# Reading a Nanobody Interface, One Candidate at a Time

The target is a ubiquitin-like domain-containing protein from Hymenochaetaceae.

Target sequence: MLLSDTEQKPDIKPDANEKIMLIVRHEDKEIKIALKSNHAMQKLFEAAGKAFQMDYKTLKFYYNDKRLRPDDSVASMEMEDGDEISAFLEQLGGSSAL

Starting nanobody, numbered straight along the chain: QVQLVESGGGLVQPGGSLRLSCAASGSVSSFIETGWYRQAPGEQRESVASMSRGGRVNYADSVKGRFTISRDNAKNTVALQMNSLKPEDTAVYYCHAGEDEDDLEVWYWGQGTQVTVSS

Predicted structure:
């Protein structure tokens, strides 16, 4: 959902660490993870693996065709609320299959 | 890890009732929010009813007064009582829940249960 230009934030001050919602997809399954903009992707990988009942180390995570690294963050990758991350099985120790 | 499993769907006549249940493998009392969404063919998934950790409930206008969400912490389930069902309530109903996990919120979907209301 596009954030409305007419929206009104809560009375609290805007927080740069306010959580955003990301969609994480693996095959025909998806989950949503809310995290702060400075959270490392490592936390997202661990949570997604747990949710998919897989070892996250067997998964490759991509955002906009870029492979995400553990130290990437919402802020460093300029992710927005509602954005999607795709998880694919790791083939041979991290090689991209295409 | 949290798994959500819906049950109680089926075929019912207009004006009838159904009770959906969502069994969770995690503690439902610790969820930030749990609720029910539905999706009819060719439509977007829409929120039907939700309940916060503190018990605050919200309903879609189209179901208010007919549907009631409830939580049973002892059985670790969330239920949706659907009364006065209409053909437009026909959809796959999904349980949806979120939990805090280490500073993150992780939100899960169930696999869905079909509700069909037809004469």
């Amino acid at each position: 959902m596009l954030l409305s230009d007419t929206e009104q934030k809560p009375d609290i001050k805007p927080d740069a660490n306010e959580k955003i919602m990301l969609i994480v997809r693996h095959e025909d399954k998806e989950i949503k993870i809310a995290l702060k903009s400075n959270h490392a992707m490592q936390k997202l990988f661990e949570a997604a693996g747990k949710a998919f009942q897989m070892d996250y180390k067997t998964l490759k995570f991509y955002y906009n065709d870029k492979r995400l690294r553990p130290d990437d963050s919402v802020a460093s990758m300029e992710m927005e609320d509602g954005d999607e991350i795709s998880a694919f099985l790791e083939q041979l120790g991290g090689s991209s299959a295409l | 890890q949290v798994q959500l499993v819906e049950s109680g769907g089926g075929l019912v006549q207009p004006g009838g009732s159904l009770r959906l249940s969502c069994a969770a493998s995690g503690s439902v009392s610790s969820f930030i929010e749990t609720g029910w969404y539905r999706q009819a063919p060719g439509e977007q998934r829409e929120s039907v009813a939700s309940m916060s950790r503190g018990g605050r409930v919200n309903y879609a206008d189209s179901v208010k007064g007919r549907f009631t969400i409830s939580r049973d912490n002892a059985k670790n389930t969330v239920a949706l009582q659907m009364n006065s069902l209409k053909p437009e309530d026909t959809a796959v109903y999904y349980c949806h829940a979120g939990e805090d996990e280490d500073d993150l919120e992780v939100w899960y979907w169930g696999q869905g249960t079909q509700v069909t209301v037809s004469s």

Every structure and every outcome below is computed, not measured in a laboratory.

## D102I + D103Y

True or false: D102I + D103Y, two neighbouring mutations in the binder's CDR3 loop, would cost the starting design some of its binding to the target.

True; a loss of binding is predicted. In the starting design, Asp103 makes a backbone hydrogen bond to the target's Lys19, and Asp102 lies lightly against the target's Lys43. With Ile102 and Tyr103, the model gives no placement reliable enough to read contacts from. One possible reason is that two negative charges disappear beside target lysines. The starting design remains the running best.

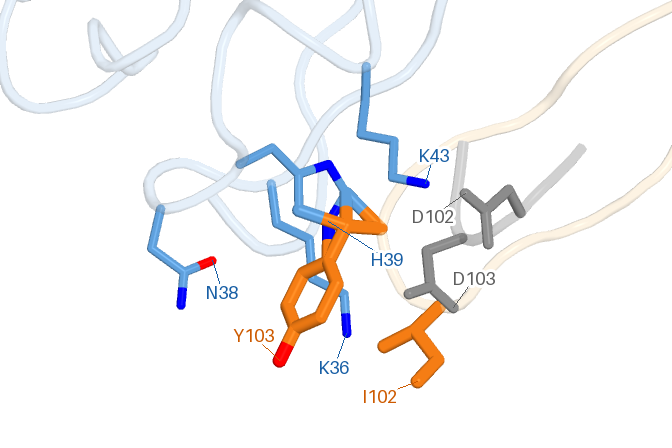
Close-up of D102I and D103Y, with the old side chains in gray, the new ones in orange and the target's Lys36, Asn38, His39 and Lys43 in blue. Only one of the repeated predictions is pictured each time, with dashes for its possible hydrogen bonds; some don't hold up in repeat predictions, and the text doesn't count them.

## E101F + Y108L

Thinking about E101F + Y108L, both in CDR3, for the binder. Worth it?

Probably, yes: a gain in binding is predicted. Glu101 packs against the target's Lys50 and forms a salt bridge with it. Phe101 gives up that charge pairing but spreads over Glu46, Ala47 and Lys50. At the other site, Tyr108 packs on Ala51, while Leu108 only grazes Ile31 and Ala51. The broader contact of the Phe101 ring may outweigh the lost salt bridge, though the two mutations are not tested apart. Both carry forward in the new running best.

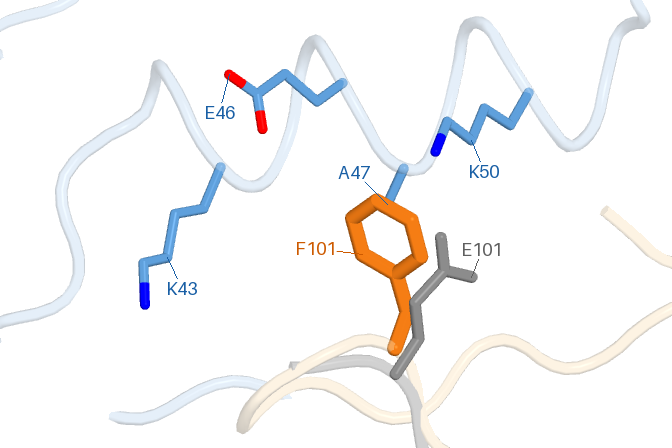
Close-up of E101F with the target's Lys43, Glu46, Ala47 and Lys50.

## T34V + V57T + W107Y

How does the T34V + V57T + W107Y variant stack up against the running best on binding?

Roughly level, by prediction. Residue 34 in CDR1 and residue 57 in CDR2 have no steady contact with the target before or after. In CDR3, Trp107 packs on the target's Met21 and Lys32 and pairs backbone to backbone with Lys32; Tyr107 does all of this too. A smaller aromatic ring seems to be enough here. The running best stays unchanged.

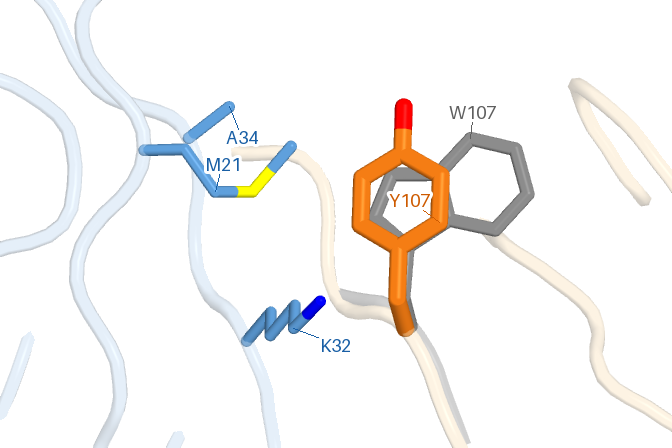
Close-up of W107Y with the target's Met21, Lys32 and Ala34.

## T34V + S52T + W107Y

Might the T34V + S52T + W107Y variant be expected to bind the target more poorly?

No; predicted binding is similar. This candidate starts from the same running best, with a CDR2 mutation at residue 52 in place of the one at 57. Neither Ser52 nor Thr52 steadily touches the target, and residue 34 is equally remote. Tyr107 again keeps the contacts of Trp107 with Met21 and Lys32, which probably explains the small effect. Nothing is carried forward.

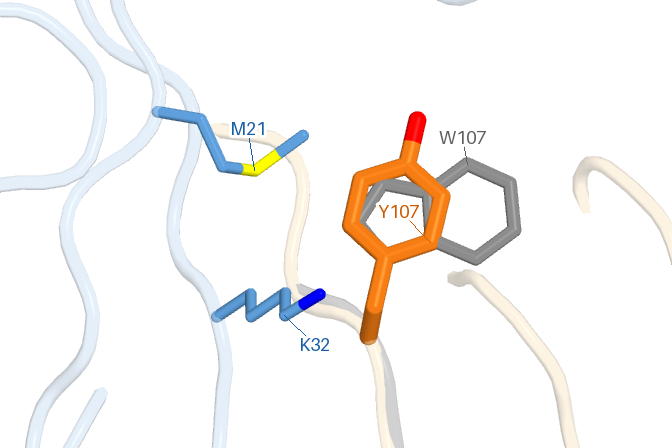
Close-up of W107Y with the target's Met21 and Lys32.

## D102Y + D103E + L104H

Should D102Y + D103E + L104H, three consecutive CDR3 mutations, be prioritized when choosing which binders to make?

No, deprioritize it; predicted binding falls sharply. In the running best, Leu104 packs among the target's Ile33, Leu35, His39 and Lys43. Asp103 packs on His39 and makes a backbone hydrogen bond to Lys19, while Asp102 sits near the similarly charged Glu46. The variant has no dependable modelled placement, so its new contacts cannot be judged. Histidine is more polar than leucine and may suit the nonpolar part of this site less well, but the three mutations cannot be separated. The running best stands.

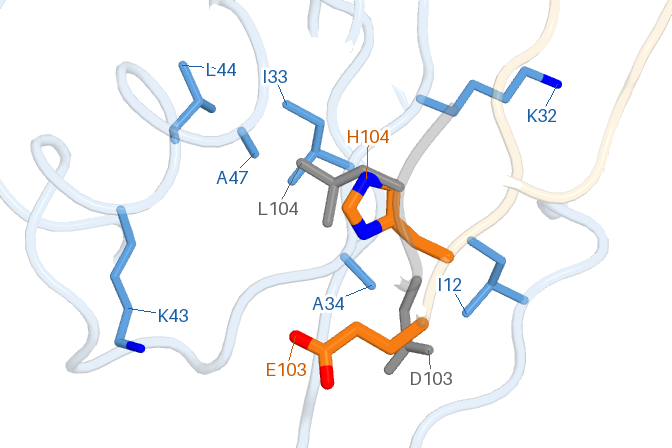
Close-up of L104H and D103E with the target's Ile12, Lys32, Ile33, Ala34, Lys43, Leu44 and Ala47.

## V57T + E99V + W107Y

Is the V57T + E99V + W107Y variant worse at binding than the running best?

No, it is predicted to be better. Residue 57 in CDR2 and residue 99 in CDR3 do not steadily touch the target in either version, and Tyr107 keeps the contacts of Trp107. Elsewhere, the binder's Val2 gains a backbone-to-backbone hydrogen bond with Lys50 and Val106 packs on Ile33. In exchange, Phe101 loses Glu46 and Asp103 loses its bond to Lys19. This mixed exchange does not clearly explain the gain. E99V is the new ingredient compared with the earlier level candidates, which is a clue rather than proof. All three mutations carry forward.

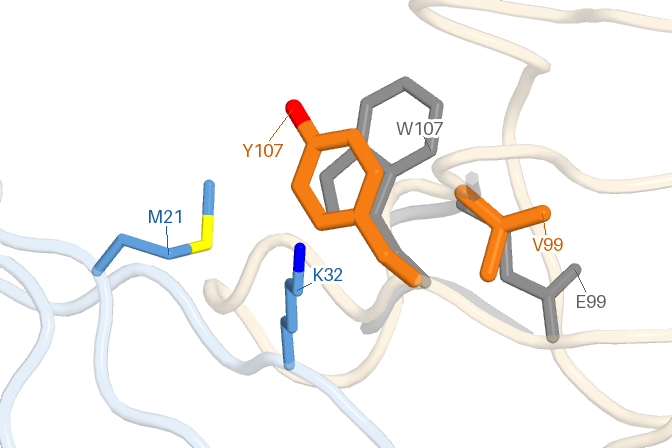
Close-up of W107Y and E99V with the target's Met21 and Lys32.

## F101L + E105L

True or false: F101L + E105L, both in CDR3, would cost the binder some of its binding to the target.

False; binding is predicted to hold. Leu101 still packs on the target's Ala47 and Lys50, as Phe101 does. Glu105 loses its salt bridge with Lys19 and its packing on Ala34, yet Leu105 keeps the backbone-to-backbone hydrogen bond with Ala34. Nearby, Val106 gains Ile31 while Leu104 loses Ile33. The nonpolar contact surviving at 101 may help keep the balance. The running best is not replaced.

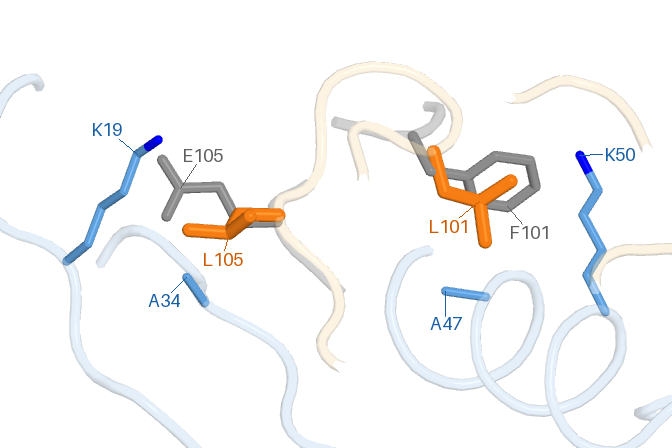
Close-up of E105L and F101L with the target's Lys19, Ala34, Ala47 and Lys50.

## D103E + V106N

Thinking about D103E + V106N, both in CDR3, for the binder. Worth it?

Probably not; binding is predicted to fall a long way. Glu103 preserves the salt bridge that Asp103 makes with the target's Lys43, and Asp102 even gains packing on Lys50. At 106, Val packs on Ile33, whereas Asn has only faint contact with Lys32, Ile33 and Ala47. A polar side chain may be a poor match for that largely nonpolar spot. The running best keeps Asp103 and Val106.

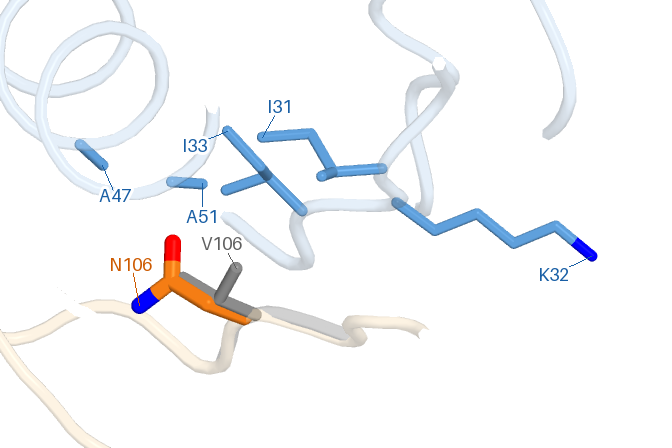
Close-up of V106N with the target's Ile31, Lys32, Ile33, Ala47 and Ala51.

## L104V + Y107I

How does the L104V + Y107I variant, with both mutations in CDR3, stack up against the running best on binding?

Behind it, by prediction. Leu104 packs on the target's Ile33, Leu35, His39 and Lys43; Val104 reaches only Lys43 and Ala47. Ile107 keeps Tyr107's contacts with Met21 and Lys32. The whole binder also shifts: Val2 moves its backbone bond from Lys50 to Ala51, and Gln3 loses its hydrogen bond to Gln53. Valine's smaller side chain may fill the site around 104 less well. The running best is kept.

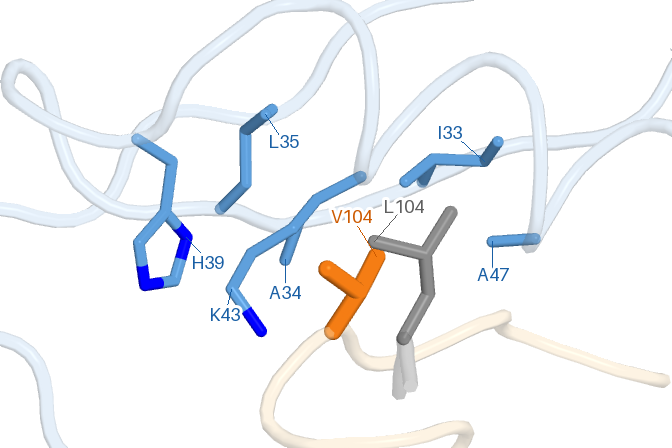
Close-up of L104V, with the old binder laid onto the new pose, and the target's Ile33, Ala34, Leu35, His39, Lys43 and Ala47.

## D103V + L104I

Might the D103V + L104I variant, another CDR3 pair, be expected to bind the target more poorly?

Yes, poorer binding is predicted. Asp103 has a salt bridge with the target's Lys43; Val103 can only pack on Lys43 and His39. Ile104 retains Ile33, Leu35 and Lys43, trading His39 for Ala47. Losing the negative charge beside Lys43 may be part of the cost, though the change at 104 could contribute. Neither mutation is carried forward.

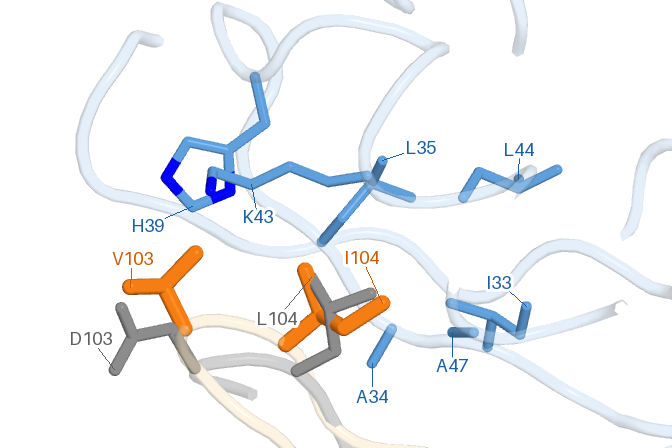
Close-up of L104I and D103V with the target's Ile33, Ala34, Leu35, His39, Lys43, Leu44 and Ala47.

## T57A + F101D + D102G

Should T57A + F101D + D102G be prioritized when choosing which binders to make?

No, deprioritize it; binding is predicted to fall. Residue 57 in CDR2 has no steady target contact in either version. In CDR3, Phe101 packs on the target's Ala47 and Lys50, but Asp101 holds nothing steadily. Asp102's backbone hydrogen bond to Lys43 also vanishes with Gly102. Replacing a large nonpolar ring with a small charged group may sacrifice useful packing. The running best remains in place.

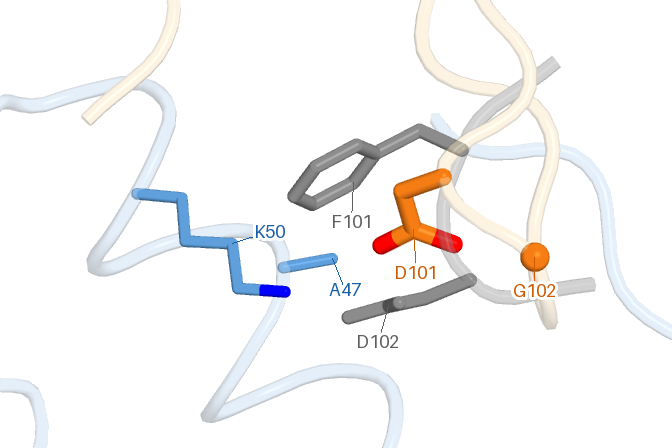
Close-up of F101D and D102G with the target's Ala47 and Lys50.

## D103E + Y107F + L108G

Is the D103E + Y107F + L108G variant, changed at three CDR3 positions, worse at binding than the running best?

Yes, far worse by prediction. Phe107 keeps every listed contact of Tyr107 with the target's Met21 and Lys32. Glu103, however, loses the salt bridge with Lys43 and only skims Lys19, His39 and Lys43. Leu108's light contact with Ile31 and Ala51 disappears, as does Val2's backbone bond to Lys50. Glycine has no side chain with which to replace leucine's nonpolar contact, a possible contributor. The running best is unchanged.

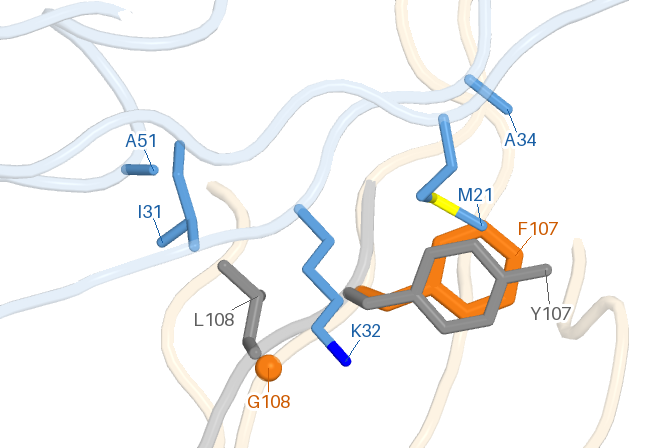
Close-up of Y107F and L108G with the target's Met21, Ile31, Lys32, Ala34 and Ala51.

## F101Y + L108Y

True or false: F101Y + L108Y, both in CDR3, would cost the binder some of its binding to the target.

True, and the predicted loss is large. Local contacts alone would not suggest it: Tyr101 adds the target's Glu46 to Ala47 and Lys50, and Tyr108 packs more firmly on Ile31 and Ala51. But the binder shifts, losing Val2's bond to Lys50, Gln3's bond to Gln53 and Val106's packing on Ile33. The larger side chain at 108 may disturb the fit. Phe101 and Leu108 stay in the running best.

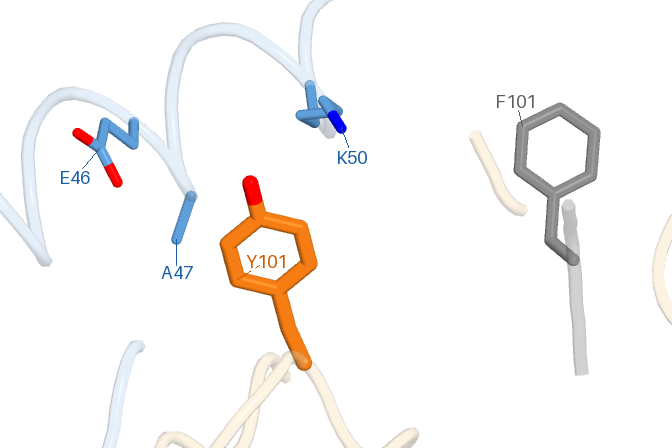
Close-up of F101Y, with the old binder laid onto the new pose, and the target's Glu46, Ala47 and Lys50.

## T34V + D100P

Thinking about T34V + D100P, one mutation in CDR1 and one in CDR3, for the binder. Worth it?

Probably, yes; a gain in binding is predicted. Neither position steadily touches the target before or after. Elsewhere, Phe101 regains Glu46 and Asp103 regains its backbone hydrogen bond to Lys19, while Val106 loses its packing on Ile33. These contacts do not settle why the candidate improves. T34V appeared in two earlier level candidates, which draws attention to D100P without isolating it. Both mutations join the running best.

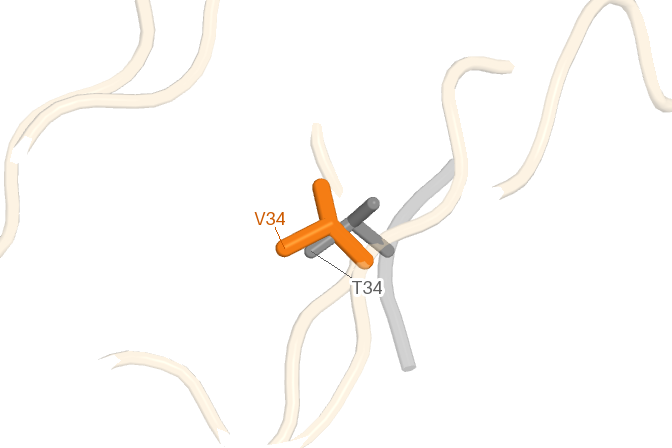
Close-up of T34V, where no target residue is close enough to be drawn.

## D103H + V106I + L108F

How does the D103H + V106I + L108F variant, altered at three CDR3 positions, stack up against the running best on binding?

Far behind it, by prediction. Ile106 packs on the target's Ala47 and Phe108 on Ile31, both firmer contacts than Val106 and Leu108 make. Yet His103 loses the backbone hydrogen bond to Lys19, and Val2 loses its bond to Lys50. Removing Asp103's negative charge near target lysines may hurt, but the larger side chains could matter too. The running best holds.

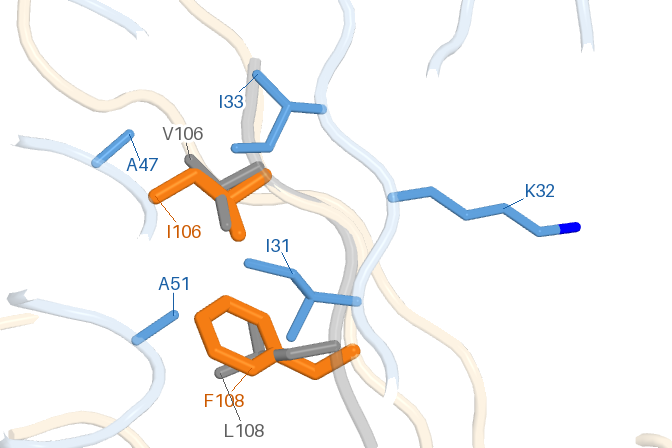
Close-up of V106I and L108F with the target's Ile31, Lys32, Ile33, Ala47 and Ala51.

## F101D + D102G

Might the F101D + D102G variant, a CDR3 pair now without T57A, be expected to bind the target more poorly?

No; predicted binding is similar. Phe101 packs on the target's Glu46, Ala47 and Lys50. Asp101 keeps Ala47 and forms a salt bridge with Lys50. Gly102 loses Asp102's salt bridge with Lys43, but also removes a negative charge from beside Glu46. The new charge pairing at 101 may compensate for the one lost at 102. This pair fared worse earlier alongside T57A, but in a different background, so residue 57 cannot be blamed. The running best does not change.

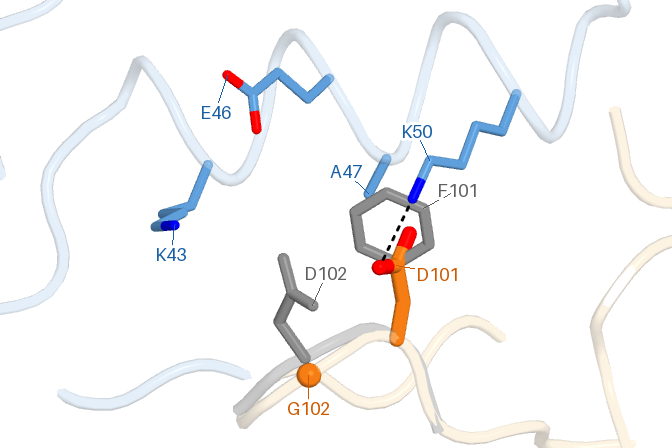
Close-up of F101D and D102G with the target's Lys43, Glu46, Ala47 and Lys50.

## D102E + D103V + L104K

Should D102E + D103V + L104K, three adjacent CDR3 mutations, be prioritized when choosing which binders to make?

No, deprioritize it; predicted binding drops steeply. The running best has Asp102 paired with the target's Lys43, Asp103 bonded through its backbone to Lys19, and Leu104 packed on Ile33, Leu35, His39 and Lys43. No trustworthy arrangement emerges for the variant. Lys104 would bring positive charge to a site that already includes Lys43, a plausible problem, though not an isolated one. The running best survives intact.

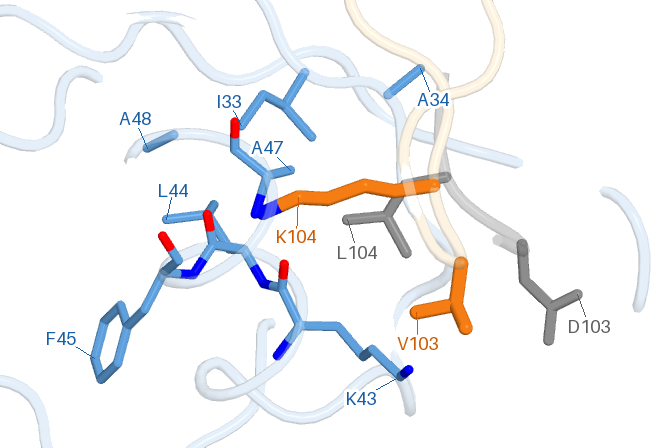
Close-up of L104K and D103V, with the variant laid onto the earlier design's pose, and the target's Ile33, Ala34, Lys43, Leu44, Phe45, Ala47 and Ala48.

## D102S + D103W + V106T

Is the D102S + D103W + V106T variant, again all in CDR3, worse at binding than the running best?

Yes, much worse by prediction. Ser102 loses the salt bridge with the target's Lys43. Trp103 gains packing on His39 and Lys43 and a hydrogen bond to His39, but gives up the backbone bond to Lys19. Thr106 still makes only light contacts, and Glu105 loses its packing on Ala34. Two negative charges vanish near target lysines, which may outweigh Trp103's gains. None of these mutations is kept.

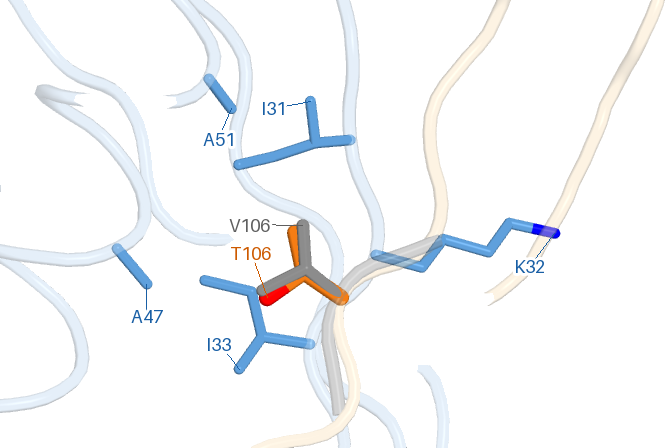
Close-up of V106T with the target's Ile31, Lys32, Ile33, Ala47 and Ala51.

## The overall best

The best design is the one that took on T34V + D100P, building on E101F + Y108L and then V57T + E99V + W107Y. Its predicted binding is far better than that of the starting nanobody.

Final nanobody sequence: QVQLVESGGGLVQPGGSLRLSCAASGSVSSFIEVGWYRQAPGEQRESVASMSRGGRTNYADSVKGRFTISRDNAKNTVALQMNSLKPEDTAVYYCHAGVPFDDLEVYLWGQGTQVTVSS

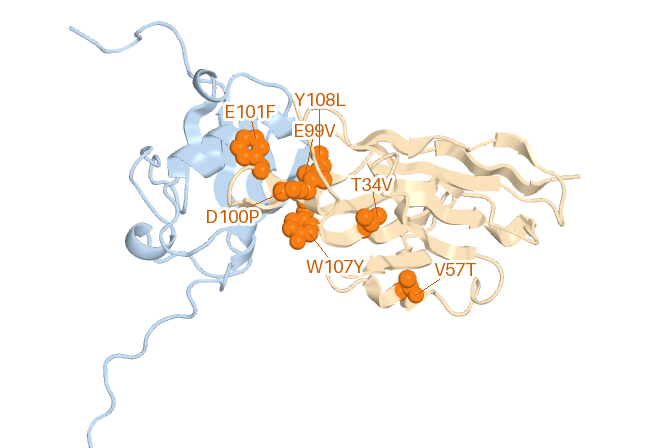
The whole final complex, with the target in pale blue, the binder in pale orange and the side chains that differ from the start as orange spheres.

## What this target wants from a binder

The predictions favor a CDR3 that combines nonpolar packing with well-placed negative charge. Leu104 is central, lying against Ile33, Leu35, His39 and Lys43. Candidates with Val, Ile, His or Lys there all fall behind, though always with other mutations. Asp103 also looks worth keeping near Lys19 and Lys43: every replacement tried sits in a losing combination, even Glu, which retains the charge.

Position 101 is more flexible. Phe or Leu can pack on Ala47 and Lys50, and Asp can work when it pairs with Lys50. Position 102 tolerates Gly in one such setting, so its salt bridge is not strictly required. At 105, the backbone link to Ala34 persists when Leu replaces Glu, with no predicted loss in the pair tested.

Val106 and Leu108 favor modest nonpolar side chains. Polar substitutes at 106, and glycine or bulky aromatics at 108, appear only in losing company once Leu108 is in place. At 107, Tyr can stand in for Trp against Met21 and Lys32. The framework start, Gln1 to Gln3, adds support at Lys50 and Gln53.

Avoid judging a mutation by its new contacts alone: several candidates gain packing and still fall behind. Residues away from the target deserve attention too, since V57T, E99V, T34V and D100P all arrive in improving combinations, even though their separate effects remain unknown.